Tuning a nanobody against a Rubripirellula methyltransferase

A loop proline, with binder aromatic rings gathered around it, marks the site studied here. It belongs to a ubiquinone/menaquinone biosynthesis methyltransferase from Rubripirellula, and the binder is a nanobody. Every structure below is a computed model, and every binding outcome is a prediction, not a measurement.

The target sequence: MVGVNGYDRIARFYRVMEWAAFGPHLNRSRVAILSDLPAVSRVLVLGDGDGRLLQRLCLEHPDATIVSVDQSPKMLELQRRRVKAIGGEDRAEWIQCDAIDFSPEPGRFDLLVTAYFLDCFTESQLETNLTKWLAGVRDGGCWYVVEFTRPASKLQRVVADPILWMMHAFFRWQTGLPNRSLVDLNPILGRLPIRMVKRQTRFCGMMTSRIYAKMPLTSSP

The starting nanobody: QVQLQESGGGLVQAGESLRLSCAASGGTLSIYAMGWFRQAPGKEREFVASIDWSDGSTYAMDFVKGRFTISRDNSKNTLYLQMNSLKPEDTAVYYCAAIWVGLPPDDERAYWYWGQGTQVTVSS

Predicted structure:
Amino acid sequence: MVGVNGYDRIARFYRVMEWAAFGPHLNRSRVAILSDLPAVSRVLVLGDGDGRLLQRLCLEHPDATIVSVDQSPKMLELQRRRVKAIGGEDRAEWIQCDAIDFSPEPGRFDLLVTAYFLDCFTESQLETNLTKWLAGVRDGGCWYVVEFTRPASKLQRVVADPILWMMHAFFRWQTGLPNRSLVDLNPILGRLPIRMVKRQTRFCGMMTSRIYAKMPLTSSP
Amino acid sequence: QVQLQESGGGLVQAGESLRLSCAASGGTLSIYAMGWFRQAPGKEREFVASIDWSDGSTYAMDFVKGRFTISRDNSKNTLYLQMNSLKPEDTAVYYCAAIWVGLPPDDERAYWYWGQGTQVTVSS
């Protein structure tokens, strides 16, 4: 019979292996097309976790002010420390809030950032909240999205589907959160006033970085 | 980050021609459309013409069709506006600007980058 320490060692080993296998690709996809963003002035970041993308944003956009929303006070403290280490803390504001409860002032931001964040929500939650979060982005502004995706190619799916299944199982085990299958974003995104400006995929099409432009509302409805 | 610098403005007589240039640097130009706006004294800035940097497709307002031609030179990263048959009402400061490809090019509020402008004066 394997004792509690034996199960802990096995679990730690798999976490180390999974982190090593995905860690570099996760961060590479997180920043993959960040340099293609325009010179933004007001940025909203949802759920950046330990602040790696937030820190890069502060470095690449030295004149931008940033609002970071995260539910975890521990993650907000890590974010604050990373931004302080590069002298950017005066340009950043941290809000402890569940993103479901966060309603940005309409048109306040010219950039919305969500990196590996949308997987935290059900399809119903995304349908309701994406419209609300994007309302905070001005017309002609942008949305930077990084997510796990199921590739369109059958060949890539042979490799991707088992890996995505294992990631979903691991995420469910690690977090205990409800429903961790990938939500098909395409129907939801098709209803939003956005246009894809740029896309880059990594890791057999399993990680996708996108820039969307927020379309101006038509004046002739 | 894209930087834009206009040149080529000046004083000309009605009926003459002038070519404006806009040197673009920095950033990835292929994801932008580039455009010309103008602002006459005491008037609001207005859209003139635009060109998609990647495929060269153009769009121009009716009031300048047949007289103004927008073009680009990819090797020099330079946008041009050839203005023929100039009229005194074409007197304005002309601005170069950049917008995401696929957004409406005539909505000045959607443009990310602007040059400082070049003066064009057309005398009678």

Residues are numbered sequentially along each chain, without an antibody numbering scheme. The proline is target Pro38, and Trp100, Trp112 and Tyr113 of the binder's CDR3 loop all rest against it. Each mutant is compared with the incumbent, the best design so far.

We begin with phenylalanine in place of binder Trp112, which lies against target Pro38, Val40, Asp110, Arg138, Gly141 and Cys142 and hydrogen bonds to the Gly140 backbone. In summary, the prediction is a large setback. No reliable pose emerges. The smaller ring probably cannot cover the same surface, and it lacks the indole NH donor.

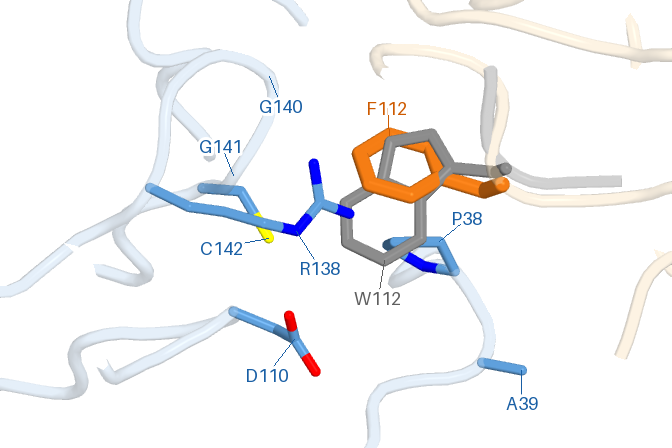
Phenylalanine in place of Trp112 near target Pro38, Arg138 and Gly140, with the old side chain gray, the new one orange and target residues blue. Only one of the repeated predictions is pictured each time, with dashes for its possible hydrogen bonds; only those that persist from model to model count as bonds in the text.

Next comes phenylalanine in place of Tyr32, a CDR1 residue that only grazes target Pro38. After this swap, the binder is predicted to hold the target more loosely than the incumbent does. Its placement is uncertain, and so faint a contact does not explain the loss.

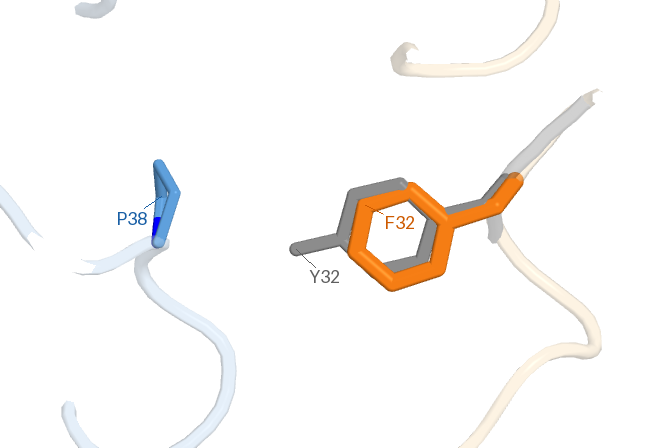
Phenylalanine in place of Tyr32 near target Pro38, with the mutant overlaid on the earlier pose.

Binder Tyr113 rests on target Pro38 and Ala39 and hydrogen bonds to the Ala39 backbone. With the incumbent as the baseline, arginine in its place sharply lowers predicted affinity. The model settles on no trustworthy pose. A flexible, charged chain may suit this small nonpolar patch poorly.

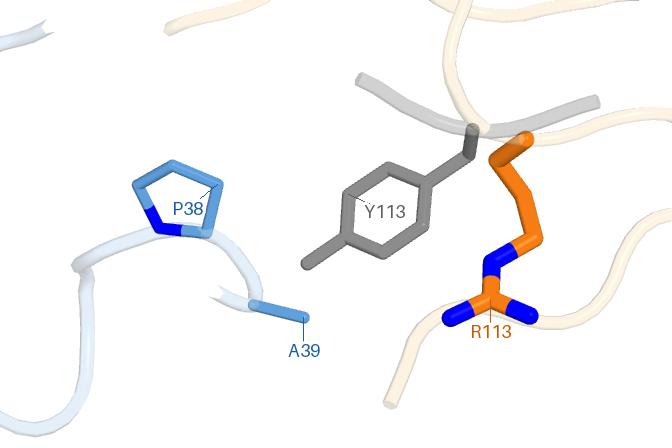
Arginine in place of Tyr113, with target Pro38 and Ala39.

Phenylalanine in place of Pro104 alters a CDR3 residue that leans on target Pro216. The resulting mutant is predicted to be a far looser binder, with no dependable pose. Proline restricts the backbone, so the swap may unsettle the loop as well as add bulk.

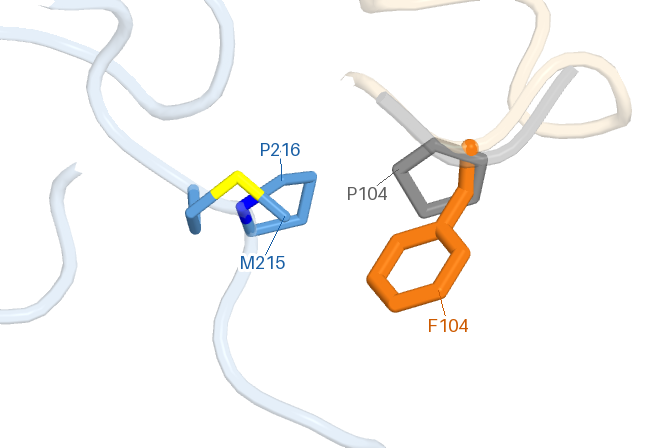
Phenylalanine in place of Pro104 near target Met215 and Pro216, with the mutant overlaid on the earlier pose.

Lysine in place of Gly102 adds a side chain where CDR3 just brushes target Arg195 and Met215. Predicted binding goes down, and the pose is uncertain. A positive charge beside Arg195 is a plausible cause.

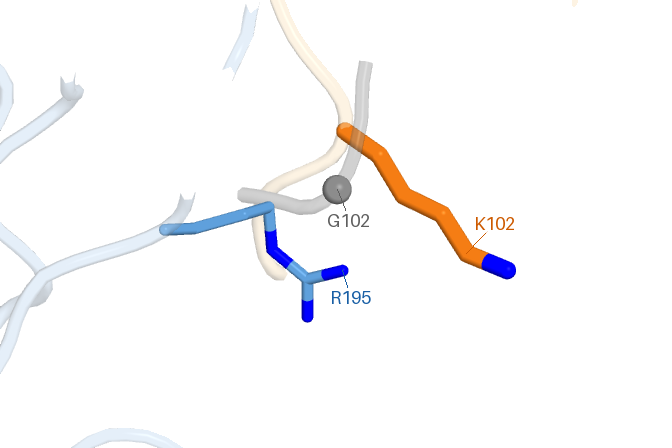
Lysine in place of Gly102, with target Arg195.

Leucine in place of Tyr113 revisits the ring that sits on target Pro38 and Ala39. The modelled complex is likely far looser than the incumbent's, and it has no convincing pose. Leucine is nonpolar, but it offers neither a flat face for the proline nor a hydroxyl.

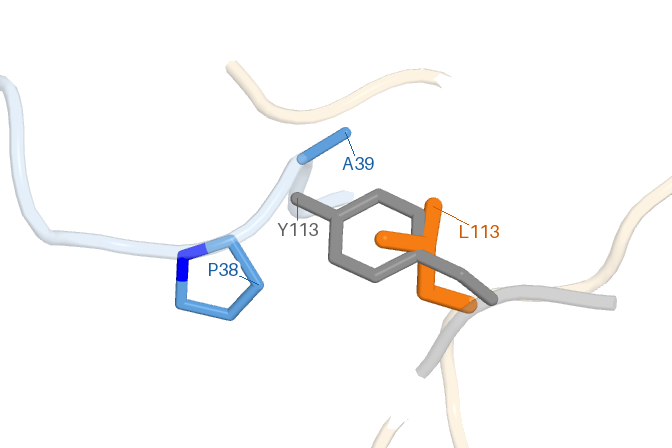
Leucine in place of Tyr113, with target Pro38 and Ala39.

Binder Ile31, in CDR1, rests against Val197 on a target strand. For tryptophan in its place, the predicted result is a large setback. The binder cannot be placed reliably, perhaps because an indole crowds a spot that fits a compact branched chain.

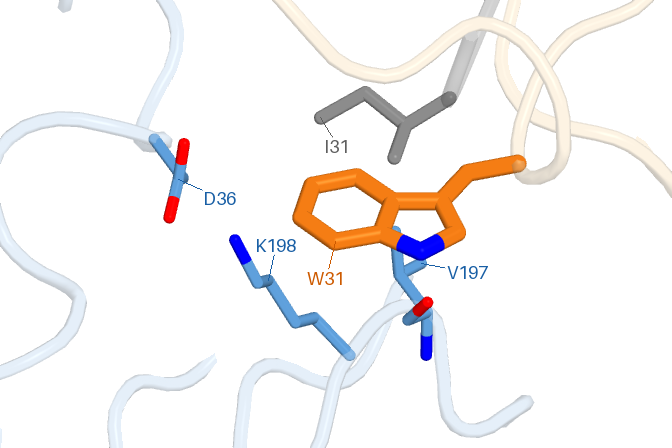
Tryptophan in place of Ile31, with target Asp36, Val197 and Lys198.

Phenylalanine in place of Tyr113 removes only the hydroxyl from the residue that contacts target Pro38 and Ala39. After this swap, the predicted hold is far looser than the incumbent's, and no firm pose appears. In this background, the hydrogen bond to the Ala39 backbone may be hard to spare.

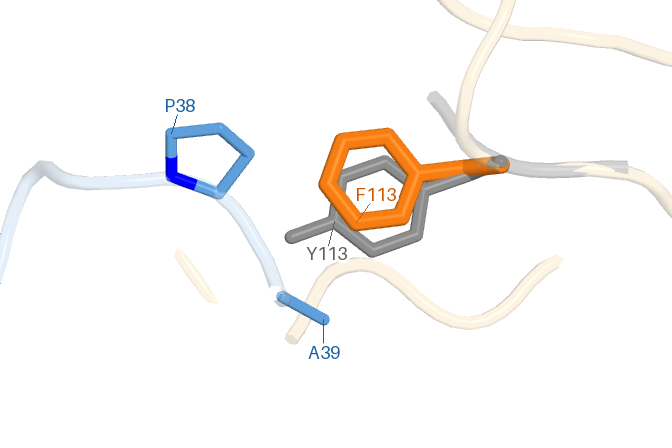
Phenylalanine in place of Tyr113 near target Pro38 and Ala39, with the mutant overlaid on the earlier pose.

Binder Ala110, in CDR3, scarcely reaches target Arg138 and Gly140. Against the incumbent baseline, valine in its place raises predicted affinity. The valine settles against target Asp139 and Gly140, so its extra methyl groups probably fill a small gap. This mutant becomes the incumbent.

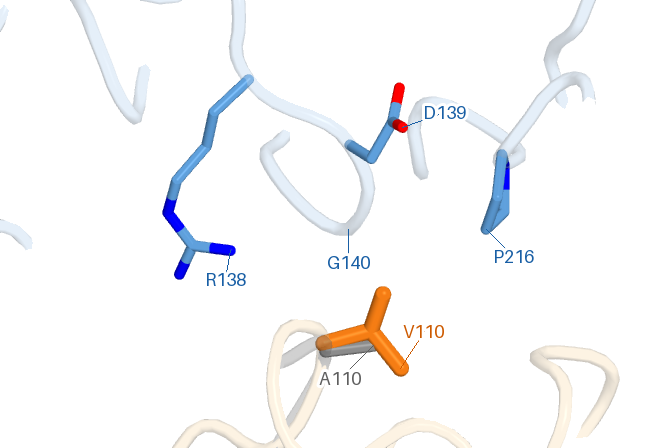
Valine in place of Ala110, with target Arg138, Asp139, Gly140 and Pro216.

Now consider valine in place of Gly102, which skims target Arg195 and Met215. The resulting mutant is predicted to be a looser binder. Val102 lies against Arg195 and hydrogen bonds to it through its own backbone, while binder Val101 gains contact with target Val197 and Ala213. However, binder Trp100 leaves Ala213, and Val110 leaves target Asp139 and Gly140. In this loop, the rearrangement seems to cost more than it earns.

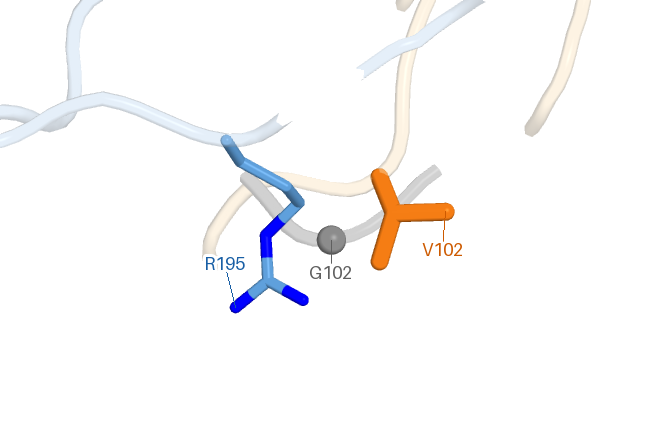
Valine in place of Gly102, with target Arg195.

Glycine in place of Leu103 removes a CDR3 side chain that covers target Ala213 and Met215. Predicted binding goes down. The pose shifts, leaving the glycine in faint contact with target Pro216. CDR1 gains contacts around target Lys198, but binder Gln1 loses target Ala39 and Trp100 loses Pro38. The leucine probably helps hold the binder in register.

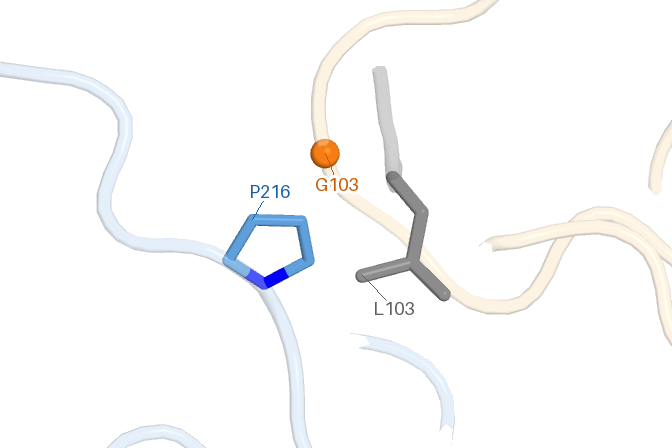
Glycine in place of Leu103 near target Pro216, with the old binder overlaid on the new pose.

Phenylalanine in place of Pro104, the neighbor of target Pro216, returns with Val110 present. The modelled complex is likely far looser than the incumbent's and again lacks a credible pose. Lost rigidity or excess bulk would fit both attempts.

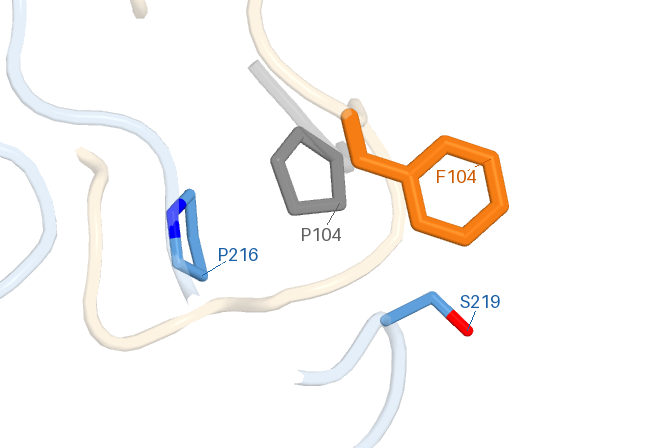
Phenylalanine in place of Pro104, with target Pro216 and Ser219.

Binder Arg109 makes a salt bridge with target Asp139, and its backbone hydrogen bonds to target Arg138. With phenylalanine in its place, the prediction is a large setback. No pose is well supported. A neutral ring cannot pair with the aspartate, which probably accounts for some of the loss.

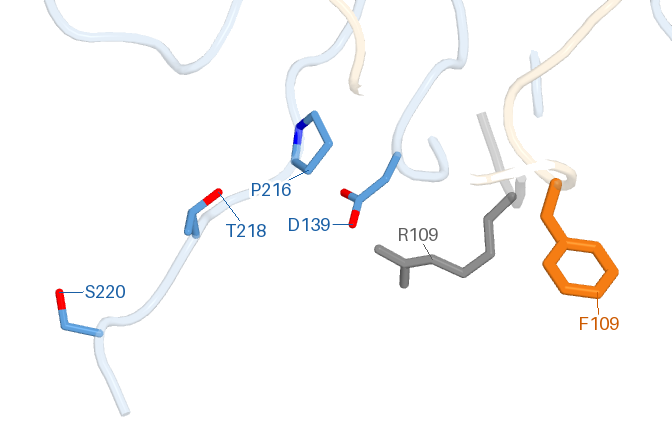
Phenylalanine in place of Arg109, with target Asp139, Pro216, Thr218 and Ser220.

Glycine in place of Ile99 changes a residue near the start of CDR3 that has no lasting target contact. After this swap, the binder is predicted to hold the target more tightly than the incumbent does. The glycine makes no steady contact either. Binder Val110 even loses target Asp139 and Gly140, and Trp112 loses its hydrogen bond to Gly140. The contacts do not explain the gain, though glycine may let the loop settle more comfortably. The new incumbent carries Gly99 and Val110.

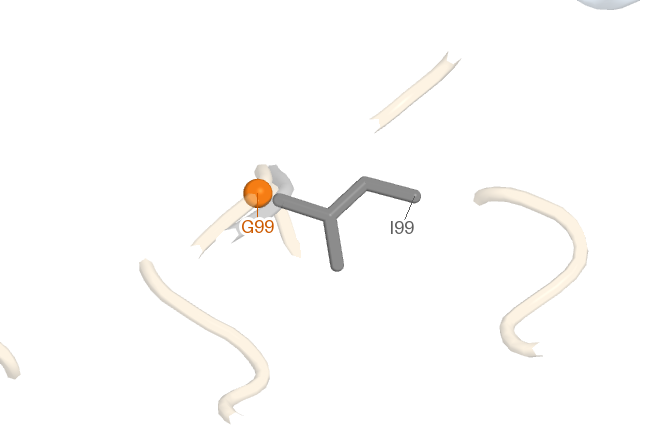
Glycine in place of Ile99, with no target residue close enough to draw.

On this background comes phenylalanine in place of Tyr113, which now rests on target Pro38 and still bonds to the Ala39 backbone. The swap keeps predicted affinity near the incumbent's baseline. The ring stays on Pro38 without the hydrogen bond. Binder Trp100 gains a bond to the target Gly140 backbone and loses Ile211, while Leu103 reaches target Pro216. Such adjustments may compensate for the hydroxyl here, unlike in the earlier background. The incumbent keeps its tyrosine.

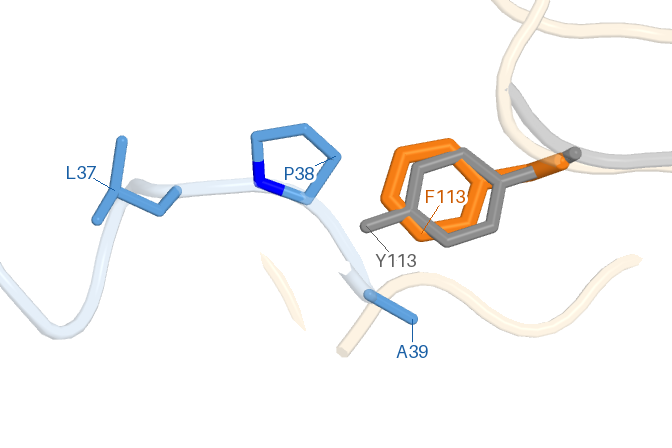
Phenylalanine in place of Tyr113, with target Leu37, Pro38 and Ala39.

Valine in place of Gly102, still only skimming target Arg195 and Met215, is now tried alongside Gly99. The resulting mutant is predicted to be a tighter binder than the incumbent. Val102 lies against Arg195, and binder Trp112 and Tyr113 gain contact with target Ala39, although Pro104 leaves target Pro216. Only position 99 differs from the earlier attempt, so Gly99 probably lets the loop accommodate the valine. The swap is kept.

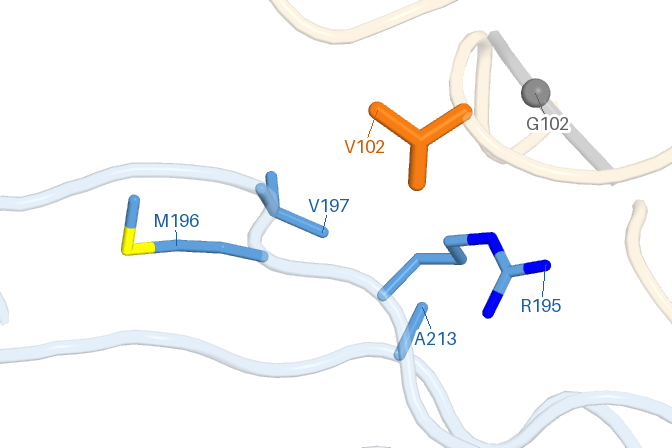
Valine in place of Gly102, with target Arg195, Met196, Val197 and Ala213.

This mutant is the best overall, combining Gly99, Val102 and Val110. It is predicted to bind far better than the starting nanobody, and its interface is modelled with confidence.

Its sequence: QVQLQESGGGLVQAGESLRLSCAASGGTLSIYAMGWFRQAPGKEREFVASIDWSDGSTYAMDFVKGRFTISRDNSKNTLYLQMNSLKPEDTAVYYCAAGWVVLPPDDERVYWYWGQGTQVTVSS

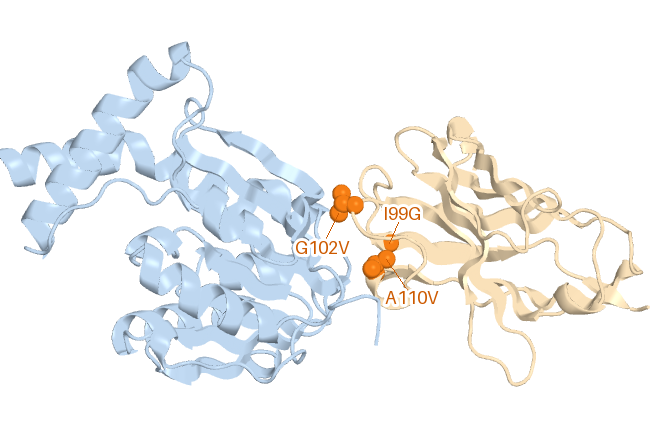
The whole final complex, with the target pale blue, the binder pale orange and side chains that differ from the start as orange spheres.

The predictions favor aromatic rings around target Pro38. Binder Trp112 spans the surface from that proline to Cys142 and, in the best design, again bonds to the Gly140 backbone. Trp100 shares this surface, though it is never swapped. Position 113 does best overall with tyrosine, which bonds to target Ala39, while phenylalanine is tolerated only in the later background.

Around that core, the models favor modest nonpolar side chains: binder Ile31 on target Val197, Leu103 on Ala213 and Met215, and Val110, which ends up on Pro216. Val102 suits target Arg195 once Gly99 is present. Binder Arg109 supplies the positive partner for target Asp139, and Pro104 probably shapes the loop.

The predictions argue against bulky rings at binder positions 31, 104 and 109, lysine at 102, glycine at 103, arginine or leucine at 113, and phenylalanine at 32 or 112. They also favor retesting a rejected swap after CDR3 changes, because the same side chain can fare differently in an altered loop.